# An antibody Fv against a DUF5659 domain-containing protein

The target is a DUF5659 domain-containing protein from Candidatus Woesebacteria.

Target sequence: MEKQTELFKTSDIKSSAYLLTEGISIVKIIKSDPQKVHFCFPNTPEVKNLLQRYWTNRASANPRLLFDNFDYLKGLIHRDYEI

Starting heavy and light chains, each numbered sequentially: VH: EVQLVQSGPELKKPGASVKVSCKASGYTSTLYVMNWVRQAPGQGLEWMGWISFNTRILTYADDFKGRFVFSLDTSVSTAYLQISSLKAEDTAVYYCERDSTGSNWGQGTLVTVSS VL: DIQVTQSPSSLSASVGDRVTITCITSTDDDIDLNWYQQKPGKVPKLLISGADYLRPGVPSRFSGSGSGTDFTLTISSLQPEDVATYYCLQDDATPTTFGQGTKVEIK

All structures and binding outcomes here are computer predictions rather than measurements.

## The heavy-chain loops

The first step makes heavy Leu58→Thr and Thr101→Ser. One would expect this variant to bind about as tightly as its parent, the starting design, which is retained. Heavy Thr58 gives up packing on target Glu2 and Lys3 and a backbone hydrogen bond to the latter, while heavy Ser101 keeps target Lys31 but releases Tyr81. These contacts seem dispensable, or are offset by new ones from heavy Ser29 and Thr59.

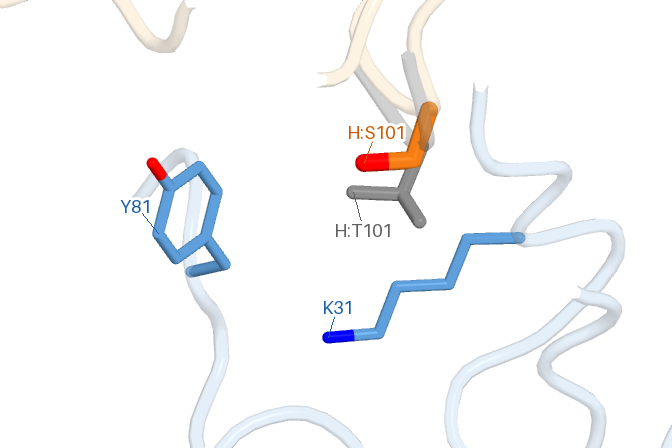
Heavy Thr101→Ser beside target Lys31 and Tyr81, with the old side chain gray, the new one orange and target residues blue. Throughout, dashed lines are the polar contacts of just the one model drawn; the discussion ignores those that don't recur across predictions.

Carrying heavy Val33→Ile, Ser52→Asn and Asn54→Asp, the binder is predicted to be severely impaired, and the changes are dropped. In the parent, heavy Val33 rests on target Lys28, while heavy Ser52 and Asn54 hydrogen-bond to the backbone of target Val27 and Ile26. Such bonds are sensitive to side-chain length, and aspartate lacks asparagine's donor group. The variant has no reliable docking arrangement, however, so the cause remains uncertain.

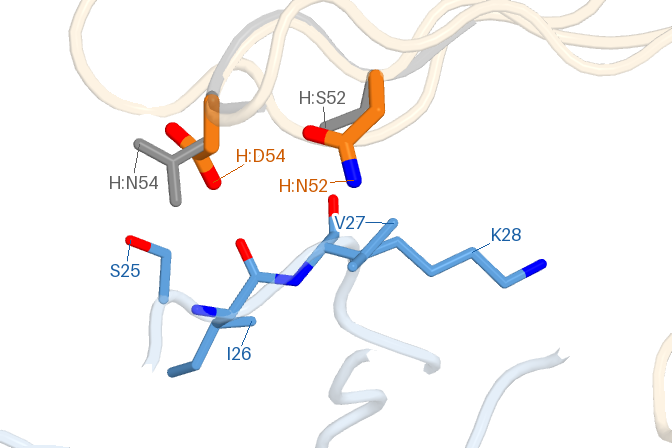
Heavy Asn54→Asp and Ser52→Asn, laid onto the parent's pose, with target Ser25, Ile26, Val27 and Lys28.

In this binder, heavy Asn54→Leu with Ser100→Tyr reduces predicted binding, so the parent stays. Leucine cannot replace the hydrogen bond to target Ile26, and heavy Leu31 also loses its packing there. Heavy Tyr100 finds new contact with target Ile29 and Lys31, but this apparently does not compensate.

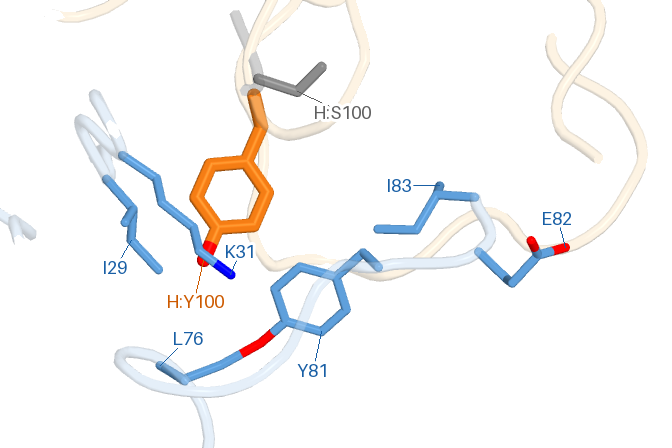
Heavy Ser100→Tyr among target residues including Ile29 and Lys31.

## CDR-L3 and its neighbours

The next step pairs heavy Thr101→Ser in CDR-H3 with light Pro95→Tyr in CDR-L3. This strengthens predicted binding, and the variant becomes the parent. Heavy Ser101 again keeps only target Lys31. Light Tyr95 packs on target Glu6, which proline did not reach, and its neighbours engage too: light Thr94 contacts Glu6 and hydrogen-bonds to the backbone of target Leu7, and light Ala93 bonds through its backbone to target Lys28. Removing proline's constraint may let the loop settle against the target, although the salt bridge from light Asp91 to Lys28 is lost and neither change is tested alone.

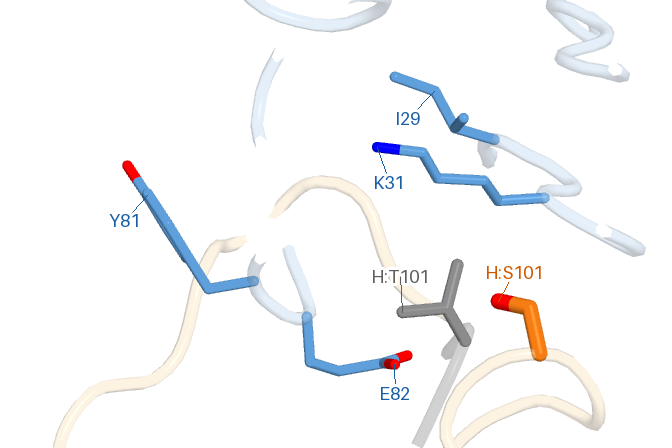
Heavy Thr101→Ser with target Ile29, Lys31, Tyr81 and Glu82.

As a result of light Asp30→Thr and Tyr95→Pro, much of the predicted affinity is lost, and neither change is kept. With proline restored, the recently formed CDR-L3 contacts with target Glu6, Leu7 and Lys28 disappear. Light Thr30 also loses the aspartate's hold on target Lys9, though light Asp92 now forms a salt bridge with that lysine. Either loss could contribute.

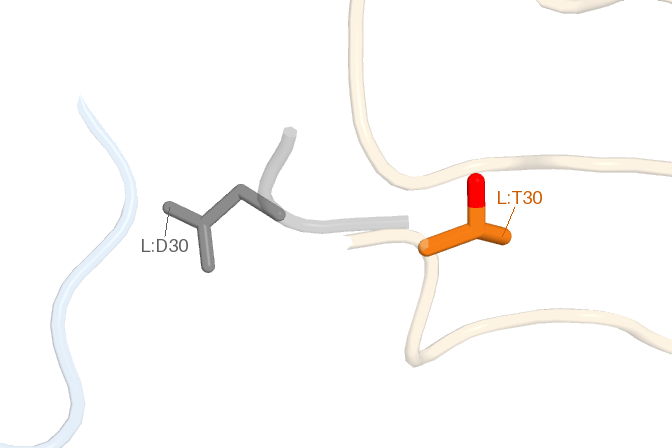
Light Asp30→Thr, with the old binder laid onto the new pose and no target residue close enough to be drawn.

With heavy Ser29→Arg and light Ala93→Gly, modelled binding parallels that of the parent, which remains in place. Heavy position 29 only grazes the target in either form. Light Gly93 loses packing on target Lys9 but preserves the backbone bond to Lys28, which needs no side chain, and light Asp32 gains a salt bridge to Lys9.

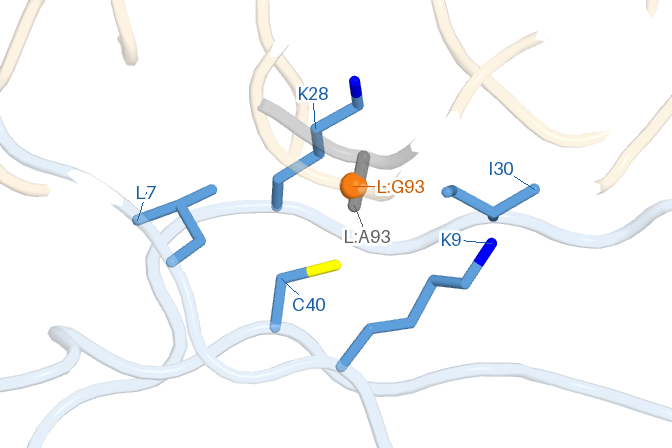
Light Ala93→Gly near target Leu7, Lys9 and Lys28.

One would expect the variant with heavy Trp50→Asn, light Asp32→Pro and light Tyr95→Val to bind more weakly than the parent, and it is set aside. The broad ring of heavy Trp50 covers target Leu7 and Val27, a hydrophobic surface that the small, polar asparagine leaves behind. Light Val95 and Thr94 both lack contact with target Glu6, while light position 32 stays marginal. The loss of either aromatic side chain could explain the decline.

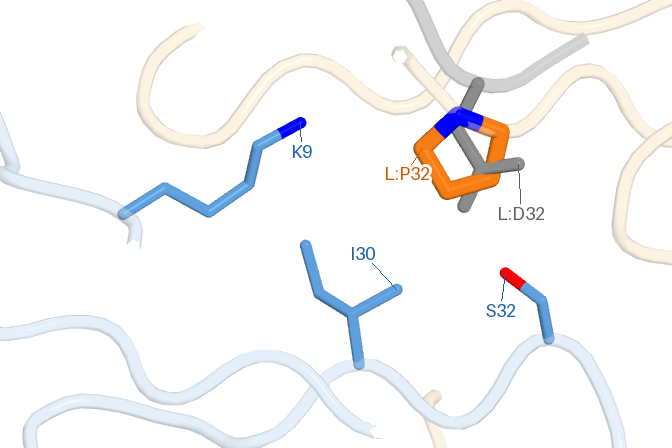
Light Asp32→Pro with target Lys9, Ile30 and Ser32.

## CDR-H2 and CDR-L2

Carrying heavy Arg56→Gly and Ser101→Ile, the binder is essentially unchanged in predicted binding, and the parent is kept. Heavy Arg56 only brushes target Glu2 and Lys3, so glycine forfeits little. Heavy Ile101 exchanges packing on target Lys31 for a faint contact with Tyr81. Both positions appear peripheral.

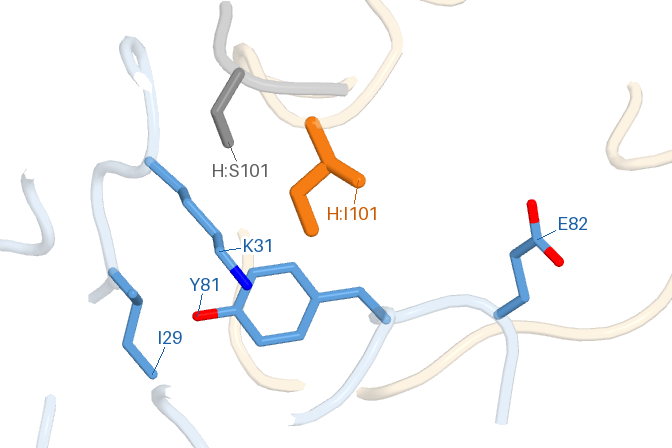
Heavy Ser101→Ile with target Ile29, Lys31, Tyr81 and Glu82.

In this binder, heavy Ile57→Gln, light Gly50→Asp and light Thr94→Pro together sharply reduce predicted binding and are discarded. No dependable pose emerges, so only the parent's contacts offer clues. Glutamine puts a polar group where heavy Ile57 packs on target Thr5 and Pro42, and aspartate adds bulk and charge near target Ser32 and Lys36. Proline may disturb the bond from light Thr94 to the backbone of target Leu7.

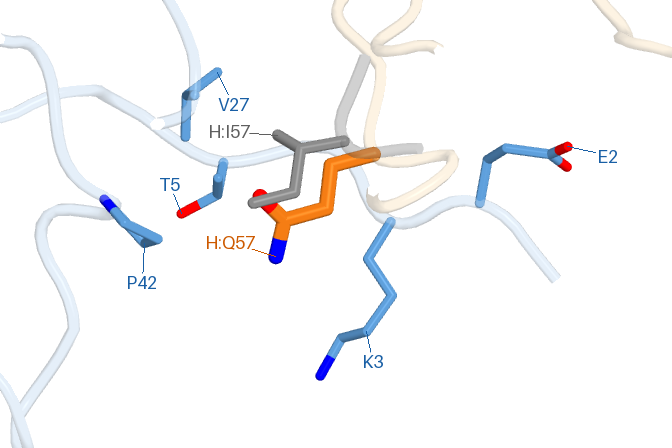
Heavy Ile57→Gln, laid onto the parent's pose, near target Thr5, Val27 and Pro42.

Heavy Leu58→Phe in CDR-H2, combined with light Arg55→Ala in CDR-L2, leaves predicted binding much as it is, and the parent stands. Phenylalanine reproduces leucine's packing on target Glu2, Lys3 and Gln4 and its backbone bond to Lys3, so the ring offers no evident advantage. Alanine removes only glancing contacts with target Lys31, Ser32 and Glu82.

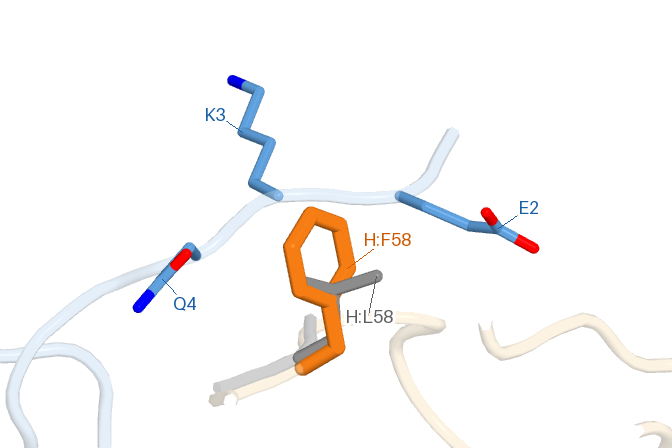
Heavy Leu58→Phe beside target Glu2, Lys3 and Gln4.

As a result of heavy Met34→Asn, heavy Leu58→Thr and light Tyr53→His, predicted affinity is gained, and all three changes pass into the new parent. The contacts do not readily explain this. Heavy position 34 has no lasting target contact in either form, heavy Thr58 largely withdraws from the target's N-terminus, and light His53 packs on target Asp33 and Pro34 as tyrosine did. Elsewhere, heavy Ser52 regains packing on target Val27, heavy Lys65 meets target Gln4, and heavy Ser101 leaves target Lys31.

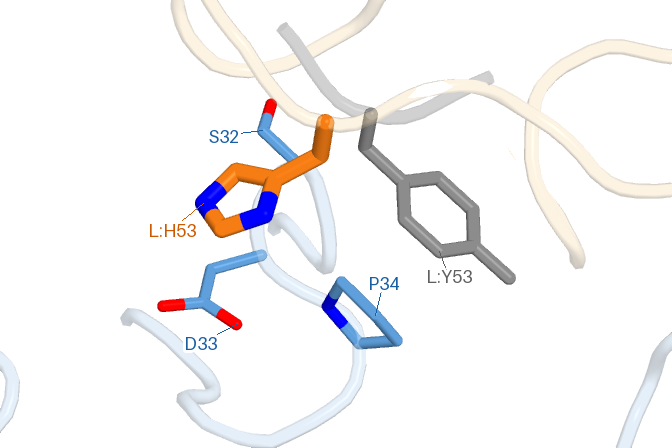
Light Tyr53→His with target Ser32, Asp33 and Pro34.

## CDR-H1 and the surface around target Ile29

With heavy Leu31→Ser, heavy Ile57→Asn and light Asp32→Glu, the variant is predicted to underperform the parent and is not retained. Heavy Ser31 keeps the backbone bond to target Ile29 but loses leucine's hydrophobic packing on Ile26, Ile29 and Leu76. Heavy Asn57 contacts target Val27 instead of Pro42, and the pose shifts. A new salt bridge from light Glu32 to target Lys9 seems insufficient to offset the loss of nonpolar side chains.

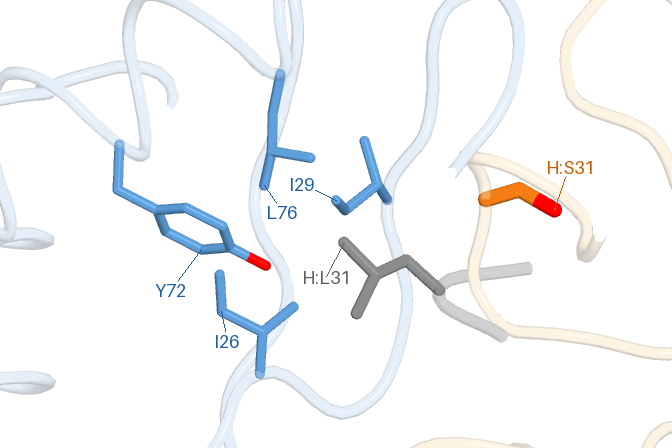
Heavy Leu31→Ser with target Ile26, Ile29, Tyr72 and Leu76.

One would expect heavy Val33→Trp with Thr55→Ser to make binding far weaker, so the parent is kept. Tryptophan extends the contact from target Lys28 to Ile29, but heavy Leu31 loses its backbone bond to Ile29 and heavy Tyr32 its packing there. The large ring plausibly pushes the loop off the target strand. Heavy Ser55 also gives up target Ser25, keeping only Val27.

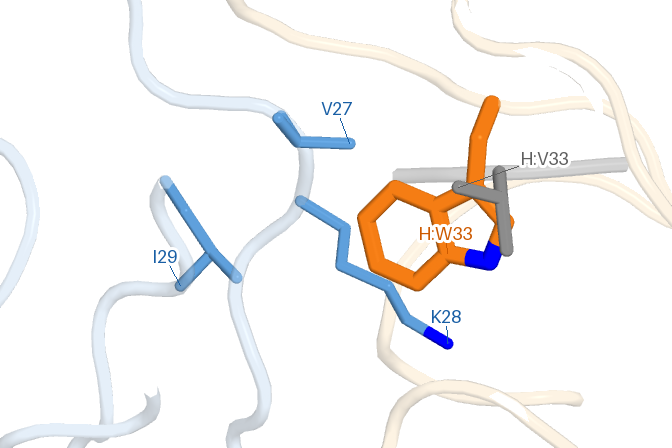
Heavy Val33→Trp with target Val27, Lys28 and Ile29.

Carrying heavy Tyr32→Val and Thr59→Val, the binder is improved in predicted binding and becomes the parent. Heavy Val32 packs on target Ile83, whereas tyrosine lay on Ile29, and heavy position 59 stays in faint contact with target Gln4 and Thr5. Heavy Ser100 gains a backbone hydrogen bond with target Lys31, and packing returns between heavy Ile57 and target Thr5 and between light Tyr95 and target Glu6. The smaller residue at heavy 32 may let the loops seat better, though its effect is not isolated.

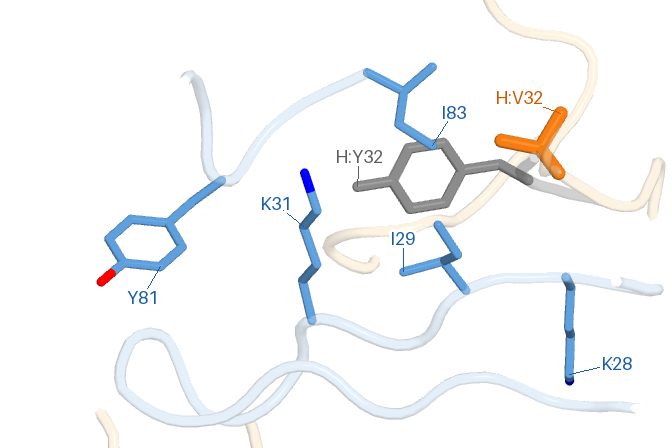
Heavy Tyr32→Val among target residues including Ile29, Lys31 and Ile83.

## CDR-H3 and the light-chain loops

In this binder, heavy Ser101→Thr with light Asp91→Ala does not appreciably alter predicted binding, and neither is adopted. Heavy Thr101 packs more firmly on target Lys31, while heavy Ser100 loses its backbone bond there. Light Asp91 is by now only weakly in touch with target Lys28, which may be why its charge can be spared. Light Tyr95 gains a hydrogen bond to target Glu6.

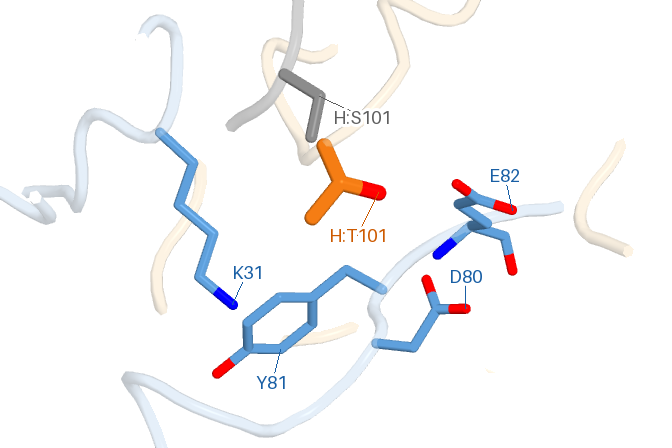
Heavy Ser101→Thr with target Lys31, Asp80, Tyr81 and Glu82.

Changes in three loops, heavy Thr55→Met, heavy Ser100→Lys and light Thr94→Tyr, greatly weaken predicted binding and are dropped. Heavy Met55 reaches target Pro42, but heavy Ile57 loses that contact and heavy Ser52 its bond to target Val27. Heavy Lys100 loses the backbone bond to target Lys31, perhaps through charge repulsion. Light Tyr94 packs more widely but hydrogen-bonds to target Thr5 instead of Leu7. The added bulk appears to displace established interactions.

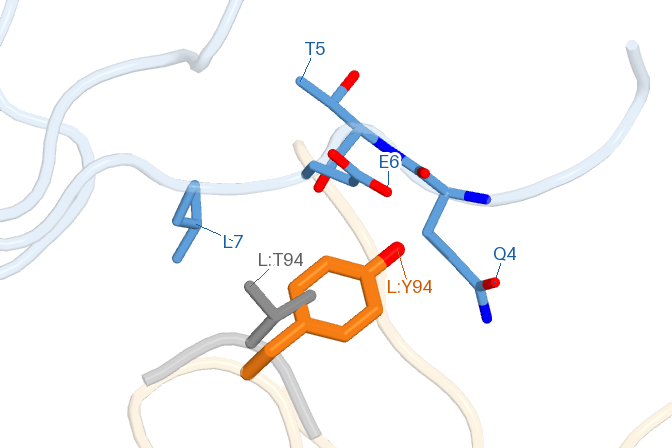
Light Thr94→Tyr along target Gln4, Thr5, Glu6 and Leu7.

As a result of light Asp32→Tyr and Ala93→Thr, predicted affinity is lost, and the parent stays. Light Tyr32 trades a hydrogen bond to target Ser32 for packing on Ser32, Asp33 and His38. Light Thr93 keeps alanine's contacts and adds target Leu7. The lost bond or crowding may be responsible, but the contacts give no clear answer.

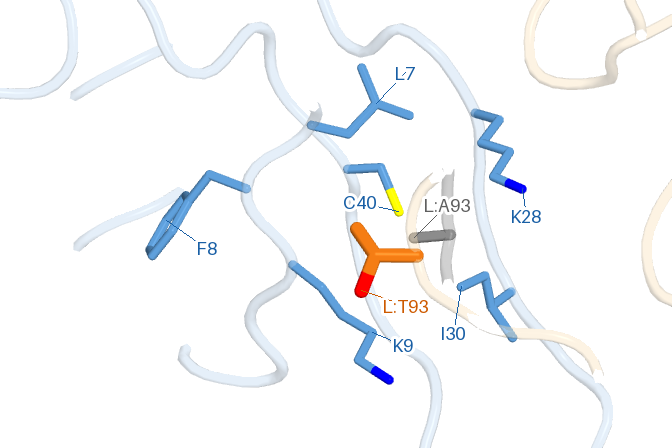
Light Ala93→Thr near target Leu7, Lys9 and Lys28.

With heavy Val32→Ile, light Asp30→Gly and light Tyr95→Lys, modelled binding falls short of the parent's, and the changes are not kept. Light Gly30 loses the salt bridge and backbone bond to target Lys9, and light Lys95 leaves target Glu6 despite their opposite charges. Heavy Ile32 packs on target Ile29 instead of Ile83. The pose shifts and heavy Leu31 loses its hold on target Ile26 and Ile29, so the cost is probably spread across both chains.

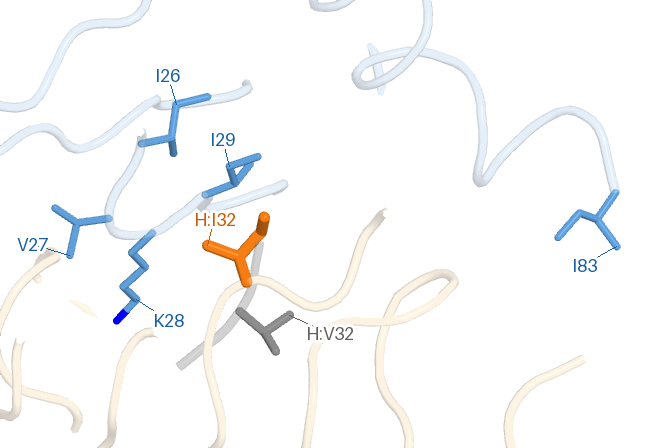
Heavy Val32→Ile among target residues including Ile26, Ile29 and Ile83.

## The interface as a whole

The best design carries heavy Tyr32→Val, Met34→Asn, Leu58→Thr, Thr59→Val and Thr101→Ser, with light Tyr53→His and Pro95→Tyr. It is predicted to bind far better than the starting design, through a confidently modelled interface.

Final sequences: VH: EVQLVQSGPELKKPGASVKVSCKASGYTSTLVVNNWVRQAPGQGLEWMGWISFNTRITVYADDFKGRFVFSLDTSVSTAYLQISSLKAEDTAVYYCERDSSGSNWGQGTLVTVSS VL: DIQVTQSPSSLSASVGDRVTITCITSTDDDIDLNWYQQKPGKVPKLLISGADHLRPGVPSRFSGSGSGTDFTLTISSLQPEDVATYYCLQDDATYTTFGQGTKVEIK

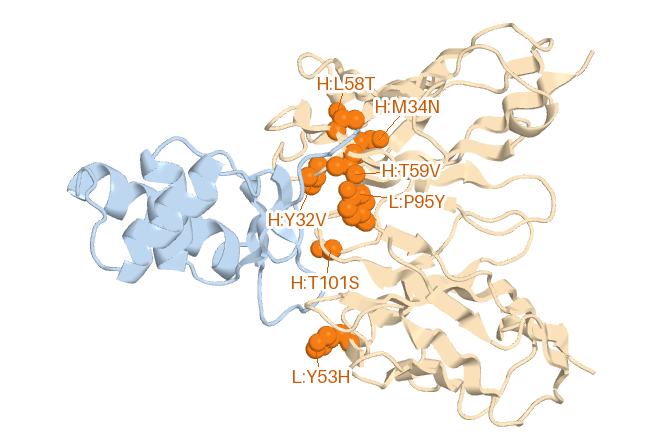
The final complex, with the target pale blue, the binder pale orange and side chains that differ from the start as orange spheres.

Because every step combines changes, preferences at single positions are inferences. On the heavy chain, the predictions favor hydrophobic side chains over the target's nonpolar surfaces: Leu31 on target Ile26, Ile29 and Leu76, Trp50 on target Leu7 and Val27, and Ile57 on target Thr5 and Pro42. Compact valines suit heavy 32 and 33, facing target Ile83 and Lys28. Small polar residues suit the target's exposed backbone, with heavy Ser52, Asn54 and Ser100 bonding to target Val27, Ile26 and Lys31, and heavy Thr55 resting on target Ser25 and Val27.

On the light chain, the predictions favor Asp30 against target Lys9, Asp32 and Ser49 hydrogen-bonding to target Ser32, and histidine at 53 against target Asp33 and Pro34. In CDR-L3 they favor a small residue at 93 by target Lys28, threonine at 94 bonding to target Leu7, and tyrosine at 95 on target Glu6. Heavy 29, 56, 58 and 101 and light 55 and 91 appear tolerant.

The predictions disfavor polar replacements for the hydrophobic anchors, proline at light 94 or 95, and added bulk at heavy 33, 55 and 100 or light 32 and 94. Extra packing seldom seems to repay the loss of a well-placed hydrogen bond to the target's backbone.